# Interface substitutions in a minibinder against a bacterial SnoaL-like domain-containing protein

Target, the SnoaL-like protein: MNHEIDRLLARQACLDLVLRAAAFADAGDAQALAQLFAEDGQLQRPGGEVLGGRAAIAAAYSRRPAGRMTRHLVTNTLVELQGPDRASARSQVLLWSCDEADAITPHGRPAQPRQLVGEFDDIFGRSPEGHWLITRRVARFVMYRDLPGT

Starting minibinder, 74 residues: GDDDDDDVDLEEDDSPDVRAMRRDSPRYYRIYLILRRYFRRELRRSGSSSSPRSREIRREFRRGYRRIIRYFKQ

Structure prediction before any mutation:
């Protein structure tokens, strides 16, 4: 039983990292996002250079375009345990965005016309203190749809 | 003292940490419920509440419980 509990806890912690990373990115909290990574953790955004370490990750996410609002709807996360201190996951992401300058209607702000489906390939490590952290994320866009004018 | 620091009981679940977990972290609380259900079943099968087997069951439950709480408080 306790071995099974440890496996459940590891899977839940890795899923929590995926969900929190999306929430912090959408909130514009670049420091909180960076802290979910190992100190030397790596993040590669779609078509981008590898961001090596927490400082580089925080700096890159602090430069998000002014007024852009995003929602990363993360789903279909499959966590695979690869030992007591290592795991991996693949997630699918539906990315919606809008402009904060647009007026709020009863249905919210109009979305940008391009809807994107992306994927995260994540590797996780367990620190000596027992905390799970993202050691590497590779993000990519898989497909898009351009909707007719709003 | 230290003997009183174990405020979770396999047959009762009204500890402050269990209540906080139920309120704030439904997914970790579900892992706790899995642990509790398994060891409650084992305890019923043991027959005696004071047997060596019964004491081992409670000790293993507390080990699993402490691990869950560590994750919840991270």
């Amino acid at each position: 039983m306790n071995h099974e509990i440890d496996r459940l806890l590891a899977r839940q912690a890795c899923l929590d990292l995926v969900l929190r990373a999306a929430a912090f990115a959408d909130a514009g909290d670049a420091q909180a996002l960076a802290q979910l990574f190992a100190e030397d953790g790596q993040l590669q955004r779609p078509g981008g250079e590898v961001l090596g370490g927490r400082a580089a990750i925080a700096a890159a996410y602090s430069r998000r375009p002014a007024g852009r609002m995003t929602r990363h709807l993360v789903t279909n996360t499959l966590v695979e345990l690869q030992g007591p201190d290592r795991a991996s996951a693949r997630s699918q992401v539906l990315l919606w965005s809008c402009d904060e300058a647009d007026a709020i209607t009863p249905h919210g702000r109009p979305a940008q016309p391009r809807q994107l489906v992306g994927e995260f390939d994540d590797i996780f490590g367990r620190s000596p203190e027992g905390h799970w952290l993202i050691t590497r994320r590779v993000a990519r866009f898989v497909m898009y749809r351009d909707l007719p004018g709003t | 003292g230290d003997d009183d620091d174990d405020d979770v009981d396999l047959e009762e679940d009204d500890s402050p940490d269990v209540r906080a977990m139920r309120r704030d972290s439904p997914r970790y609380y579900r892992i706790y419920l899995i642990l509790r259900r398994y060891f409650r079943r084992e305890l019923r099968r043991s027959g005696s509440s004071s047997s060596p087997r019964s004491r081992e069951i409670r000790r293993e439950f507390r080990r699993g419980y402490r691990r869950i709480i560590r994750y919840f408080k991270q």

The site centres on the target's N-terminal helix, where nonpolar I5, L8, L9 and A13 lie among polar N2, E4, D6, Q12 and D16. Target M1 precedes the helix, and W132 adjoins it from a strand. The binder faces this surface with helices 2 and 3. All structures and outcomes described here are computed predictions, plausible but not verified by measurement.

## 1. I68L

Binding after I68L is predicted to be weaker. In helix 3, I68 rests against target I5 and L9, whereas leucine reaches only L9, suggesting that the branching of isoleucine fits better. Binder R67 also comes close to the like-charged target R126. The starting design remains the current lead.

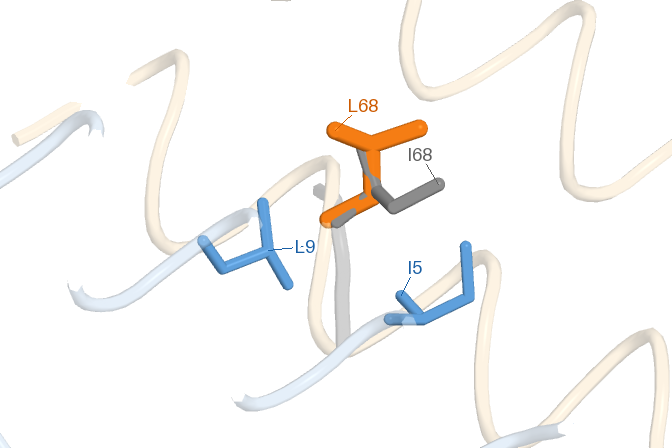
I68L beside target I5 and L9, with the old side chain in gray, the new one in orange and target residues in blue. Dashes in these pictures mark polar contacts in a single prediction; the discussion ignores those that don't recur across predictions.

## 2. L35F

L35F is expected to render the binder less potent. L35, in helix 2, contacts target I5, and phenylalanine keeps that contact while adding M1. The contacts do not explain the decline, although the ring may be too bulky here.

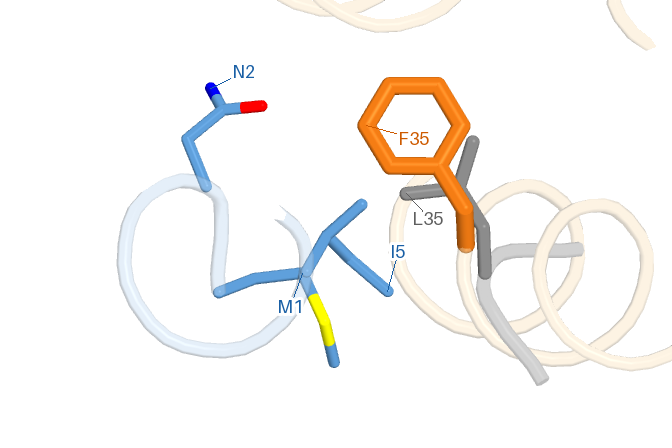
L35F with target M1, N2 and I5.

## 3. Y28I/E60H/Y71K

In the prediction, Y28I/E60H/Y71K falls far short of the current lead. Beforehand, Y28 in helix 2 hydrogen-bonds to target D16, while E60 and Y71 in helix 3 bond to target N2 and W132, respectively. The variant cannot be placed reliably on the target. Losing the tyrosines, which both cover target L9, is a plausible cause, but the substitutions are not separated.

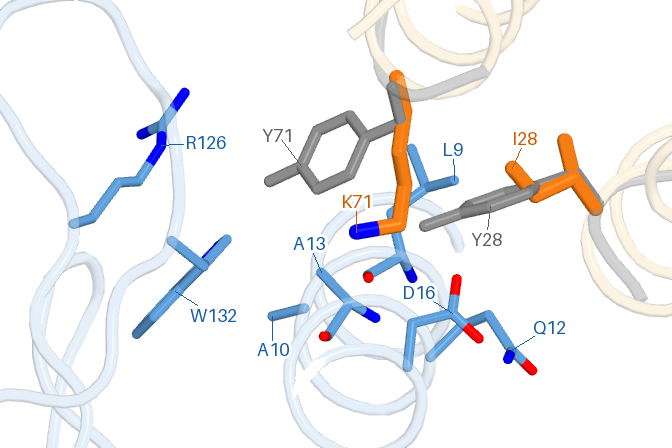
Y71K and Y28I, overlaid on the earlier design's pose, with target L9, A10, Q12, A13, D16, R126 and W132.

## 4. Y28N

The Y28N variant is modelled to bind far less strongly than the current lead. Y28 lies against target L9 and Q12 and reaches D16, but with asparagine no dependable binding arrangement emerges. The short amide probably replaces neither the ring's surface nor the hydroxyl's reach.

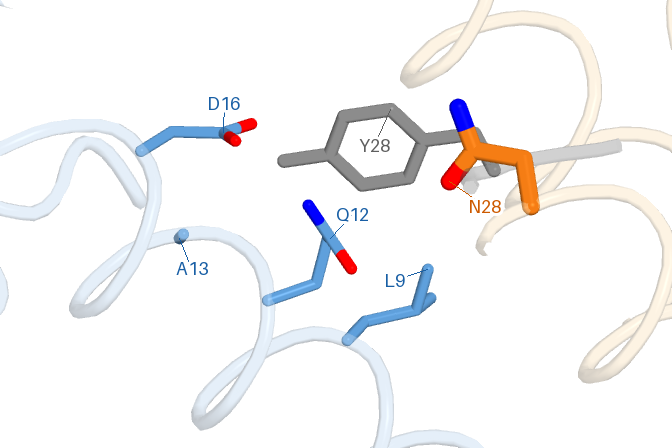
Y28N with target L9, Q12, A13 and D16.

## 5. Y38L

Predicted binding after Y38L is stronger. Both side chains contact target M1 from helix 2, but binder L35 now meets M1 in place of binder F39, and E60 keeps only its backbone hydrogen bond to target N2. The smaller leucine may let the methionine settle more comfortably. This design becomes the current lead.

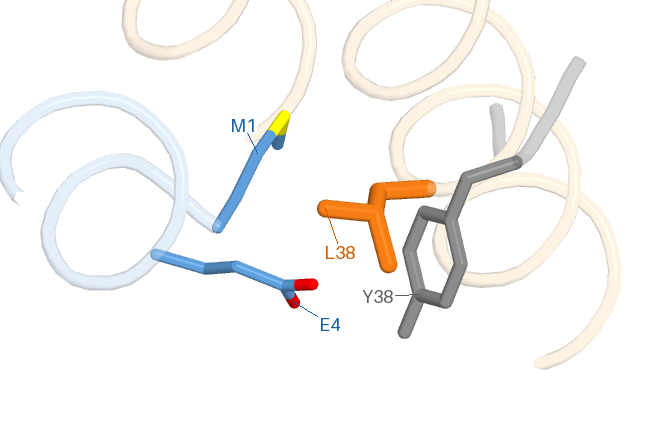
Y38L with target M1 and E4.

## 6. I31F

I31F renders the binder far less potent in the prediction. I31, in helix 2, nestles among target I5, L8 and L9. Phenylalanine trades I5 for Q12, while binder I34 picks up target I5 and binder R67 nears the positive target R126. The ring probably fits poorly in this central space.

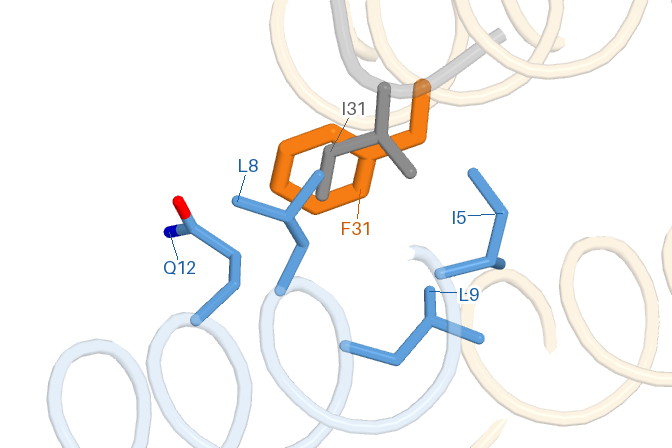
I31F with target I5, L8, L9 and Q12.

## 7. F61Y

The F61Y design is predicted to perform like the current lead and is not retained. Either ring in helix 3 only grazes target M1, so the added hydroxyl appears to have little to act on.

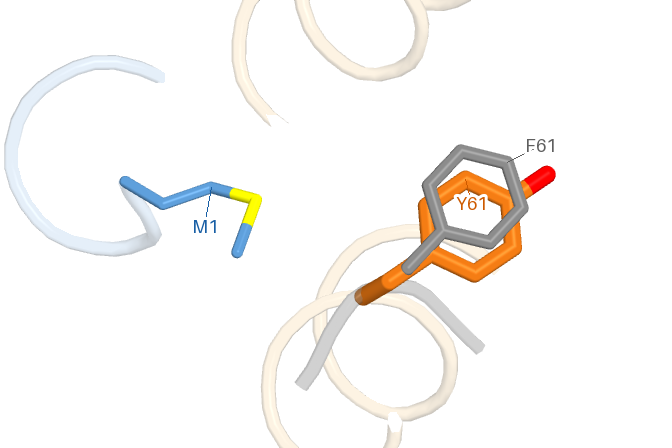
F61Y with target M1.

## 8. L35V

The L35V variant is computed to bind much less strongly than the current lead. Valine keeps target I5 but loses M1, which binder F39 now contacts. Binder I31 separates from target I5, binder I34 from target L8, and E60 loses its backbone hydrogen bond to target N2. Together with L35F, this suggests that position 35 suits leucine's size and shape.

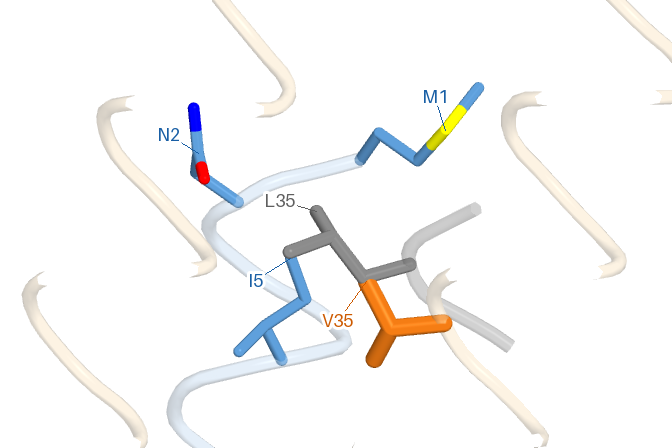
L35V with target M1, N2 and I5.

## 9. E42D

Binding after E42D is expected to be about the same. E42, in helix 2, has no persistent partner on the target. In the variant, both D42 and binder F39 touch target M1, without evident benefit, and the current lead stands.

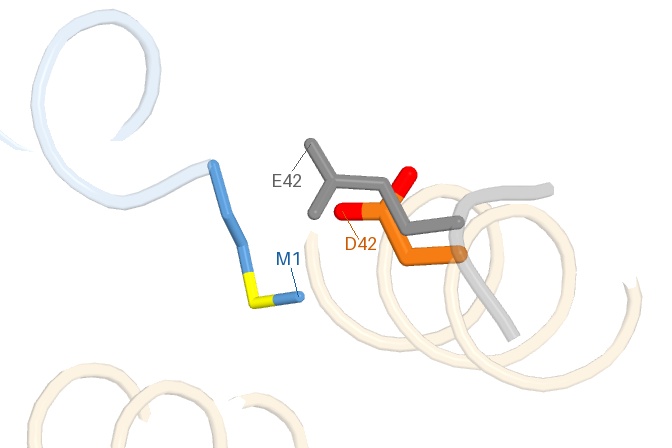
E42D with target M1.

## 10. E42R

E42R is predicted to make the binder far less potent. Neither glutamate nor arginine holds a lasting target contact. However, L35 loses target M1 and E60 loses its backbone bond to target N2, while I34 gains target I5. Since aspartate is tolerated, the charge reversal or added length may disturb this end of the interface indirectly.

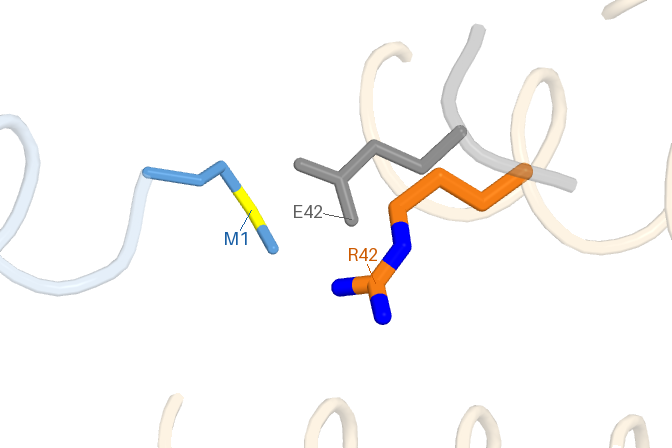
E42R with target M1.

## 11. L38N/E60D/R67K

As modelled, L38N/E60D/R67K roughly matches the current lead and is not carried forward. Position 38 exchanges packing against target M1 for a hydrogen bond to target E4. D60 keeps the backbone bond to target N2 and touches M1, which binder L35 releases. In helix 3, K67 preserves arginine's salt bridge to target D6. Gains and losses may cancel.

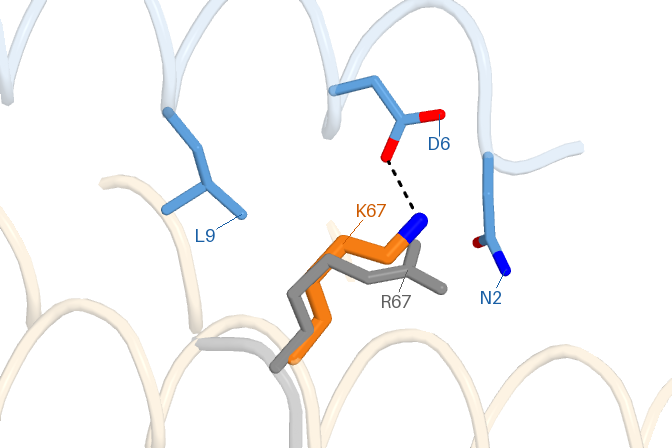
R67K with target N2, D6 and L9.

## 12. I31L/F39Y/R63Y

The I31L/F39Y/R63Y variant is expected to bind far more weakly than the current lead. Its position on the target is uncertain, so new contacts cannot be assigned. Binder F39 and R63 only brush target M1 and N2, respectively, which makes the change at central I31 the likeliest cause, though it is not tested alone.

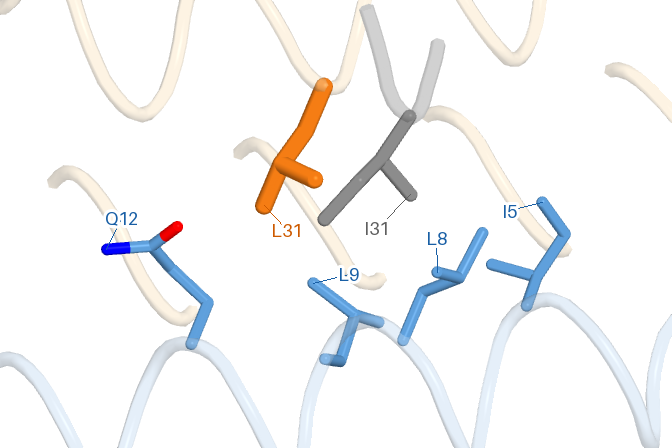
I31L with target I5, L8, L9 and Q12.

## 13. R27A

Computed binding after R27A is stronger. Alanine, like arginine, sits against target Q12 from helix 2, so the contacts leave the gain unexplained. A small, helix-favoring residue may provide the same contact without the cost of confining a long, charged chain. R27A joins Y38L in the current lead.

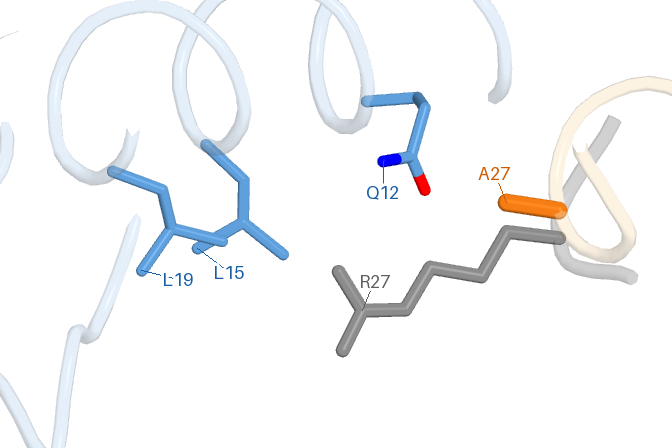
R27A with target Q12, L15 and L19.

## 14. F61V

F61V lowers the binder's predicted potency. Valine makes fuller contact with target M1 than phenylalanine does, which does not account for the loss. Because tyrosine is tolerated here, an aromatic ring may support the binder's own fold.

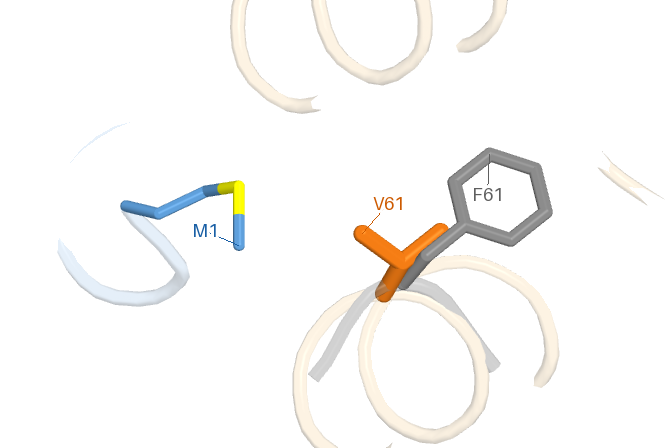
F61V with target M1.

## 15. I34T/R63E/R67K

The I34T/R63E/R67K design is predicted to outperform the current lead. In helix 2, T34 touches target I5 as well as L8, the partner of I34. In helix 3, E63 hydrogen-bonds to target N2, which arginine scarcely reaches, and K67 retains the salt bridge to target D6 and contact with L9. The new contacts may both help, but no substitution can be credited alone. All three are carried forward.

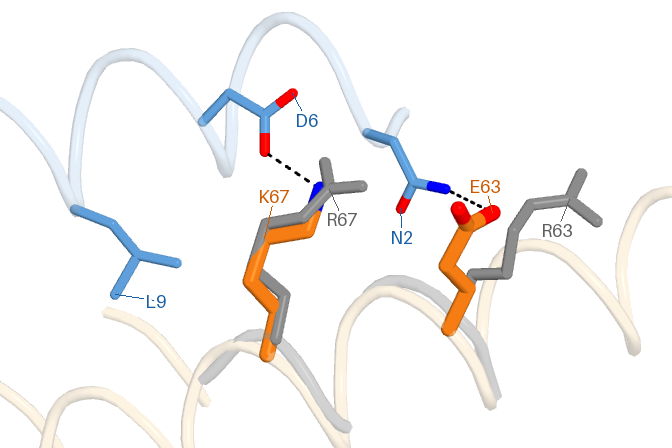
R67K and R63E with target N2, D6 and L9.

## 16. S48P

The S48P variant is modelled to bind about as strongly as the current lead and is not kept. Position 48 lies in a binder loop where neither residue steadily engages the target, which probably explains the tolerance of proline.

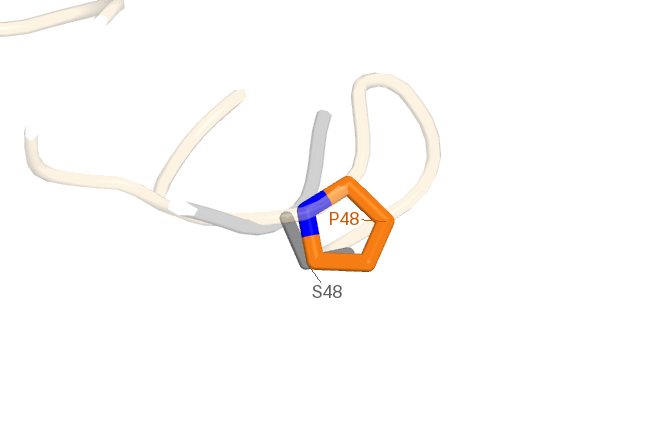
S48P, with no target residue near enough to be drawn.

## 17. F39Y

Predicted binding after F39Y is essentially unchanged. Both rings in helix 2 merely skim target M1, and the current lead keeps phenylalanine. This tolerance suggests that F39Y is not the main cause of the loss in design 12.

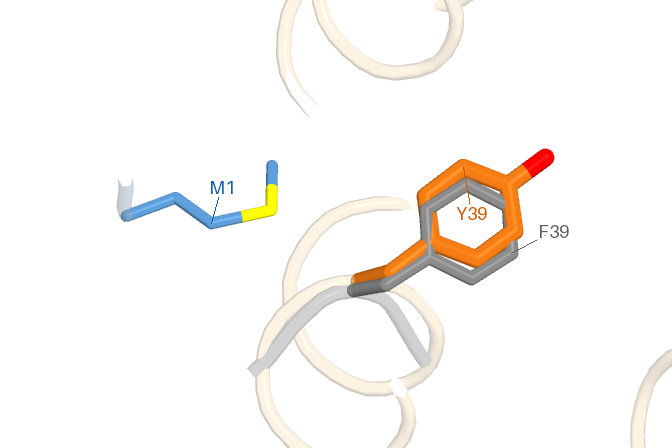
F39Y with target M1.

## 18. E11D/L38K/Y71E

E11D/L38K/Y71E is expected to leave the binder less potent. Binder loop position 11 has no stable target contact either way. K38 keeps leucine's contacts with target M1 and E4 and adds a salt bridge to E4. E71 retains target L9 but loses A13 and W132, including the hydrogen bond, and binder K67 slips off target L9. Removing the tyrosine plausibly outweighs the new salt bridge, although the effects are not isolated.

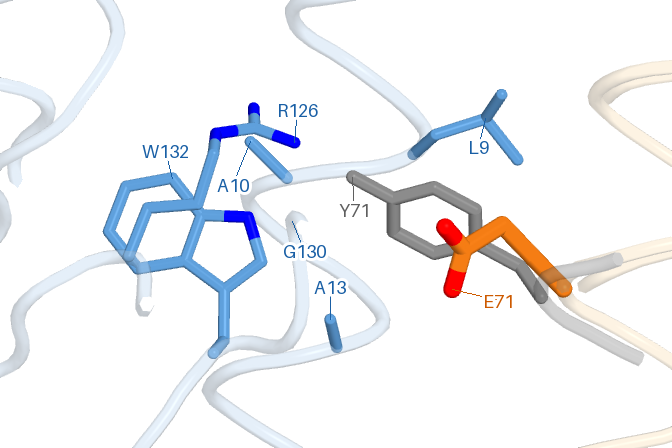
Y71E with target L9, A10, A13, R126, G130 and W132.

## Final design and target preferences

The best design overall is design 15, which carries R27A/I34T/Y38L/R63E/R67K. It is predicted to bind far better than the starting design, and its interface is modelled with confidence.

Final sequence: GDDDDDDVDLEEDDSPDVRAMRRDSPAYYRIYLTLRRLFRRELRRSGSSSSPRSREIRREFREGYRKIIRYFKQ

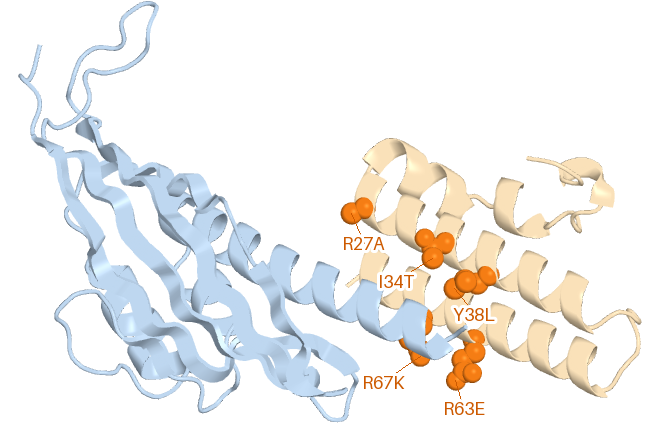
The whole final complex, with the target in pale blue, the binder in pale orange and side chains that differ from the start as orange spheres.

The predictions favor a closely fitted aliphatic core, with binder I31, L35 and I68 covering target M1, I5, L8 and L9. Tyrosines at binder positions 28 and 71 flank this core, each combining contact with target L9 and a hydrogen bond, to target D16 and W132 respectively.

At the binder's rim, the predictions prefer alanine to arginine at 27 and leucine to tyrosine at 38. They also favor, as a set, T34 against target I5 and L8, E63 bonding to target N2, and K67 opposite target D6, where arginine also forms a salt bridge. The backbone hydrogen bond between binder E60 and target N2 appears worth preserving.

The changes to avoid, by these predictions, are phenylalanine at 31 or 35, valine at 35 or 61, leucine at 68, arginine at 42, and loss of the tyrosine at 28 or, probably, 71. An added contact does not by itself improve predicted binding, and the fit of the core appears to matter more.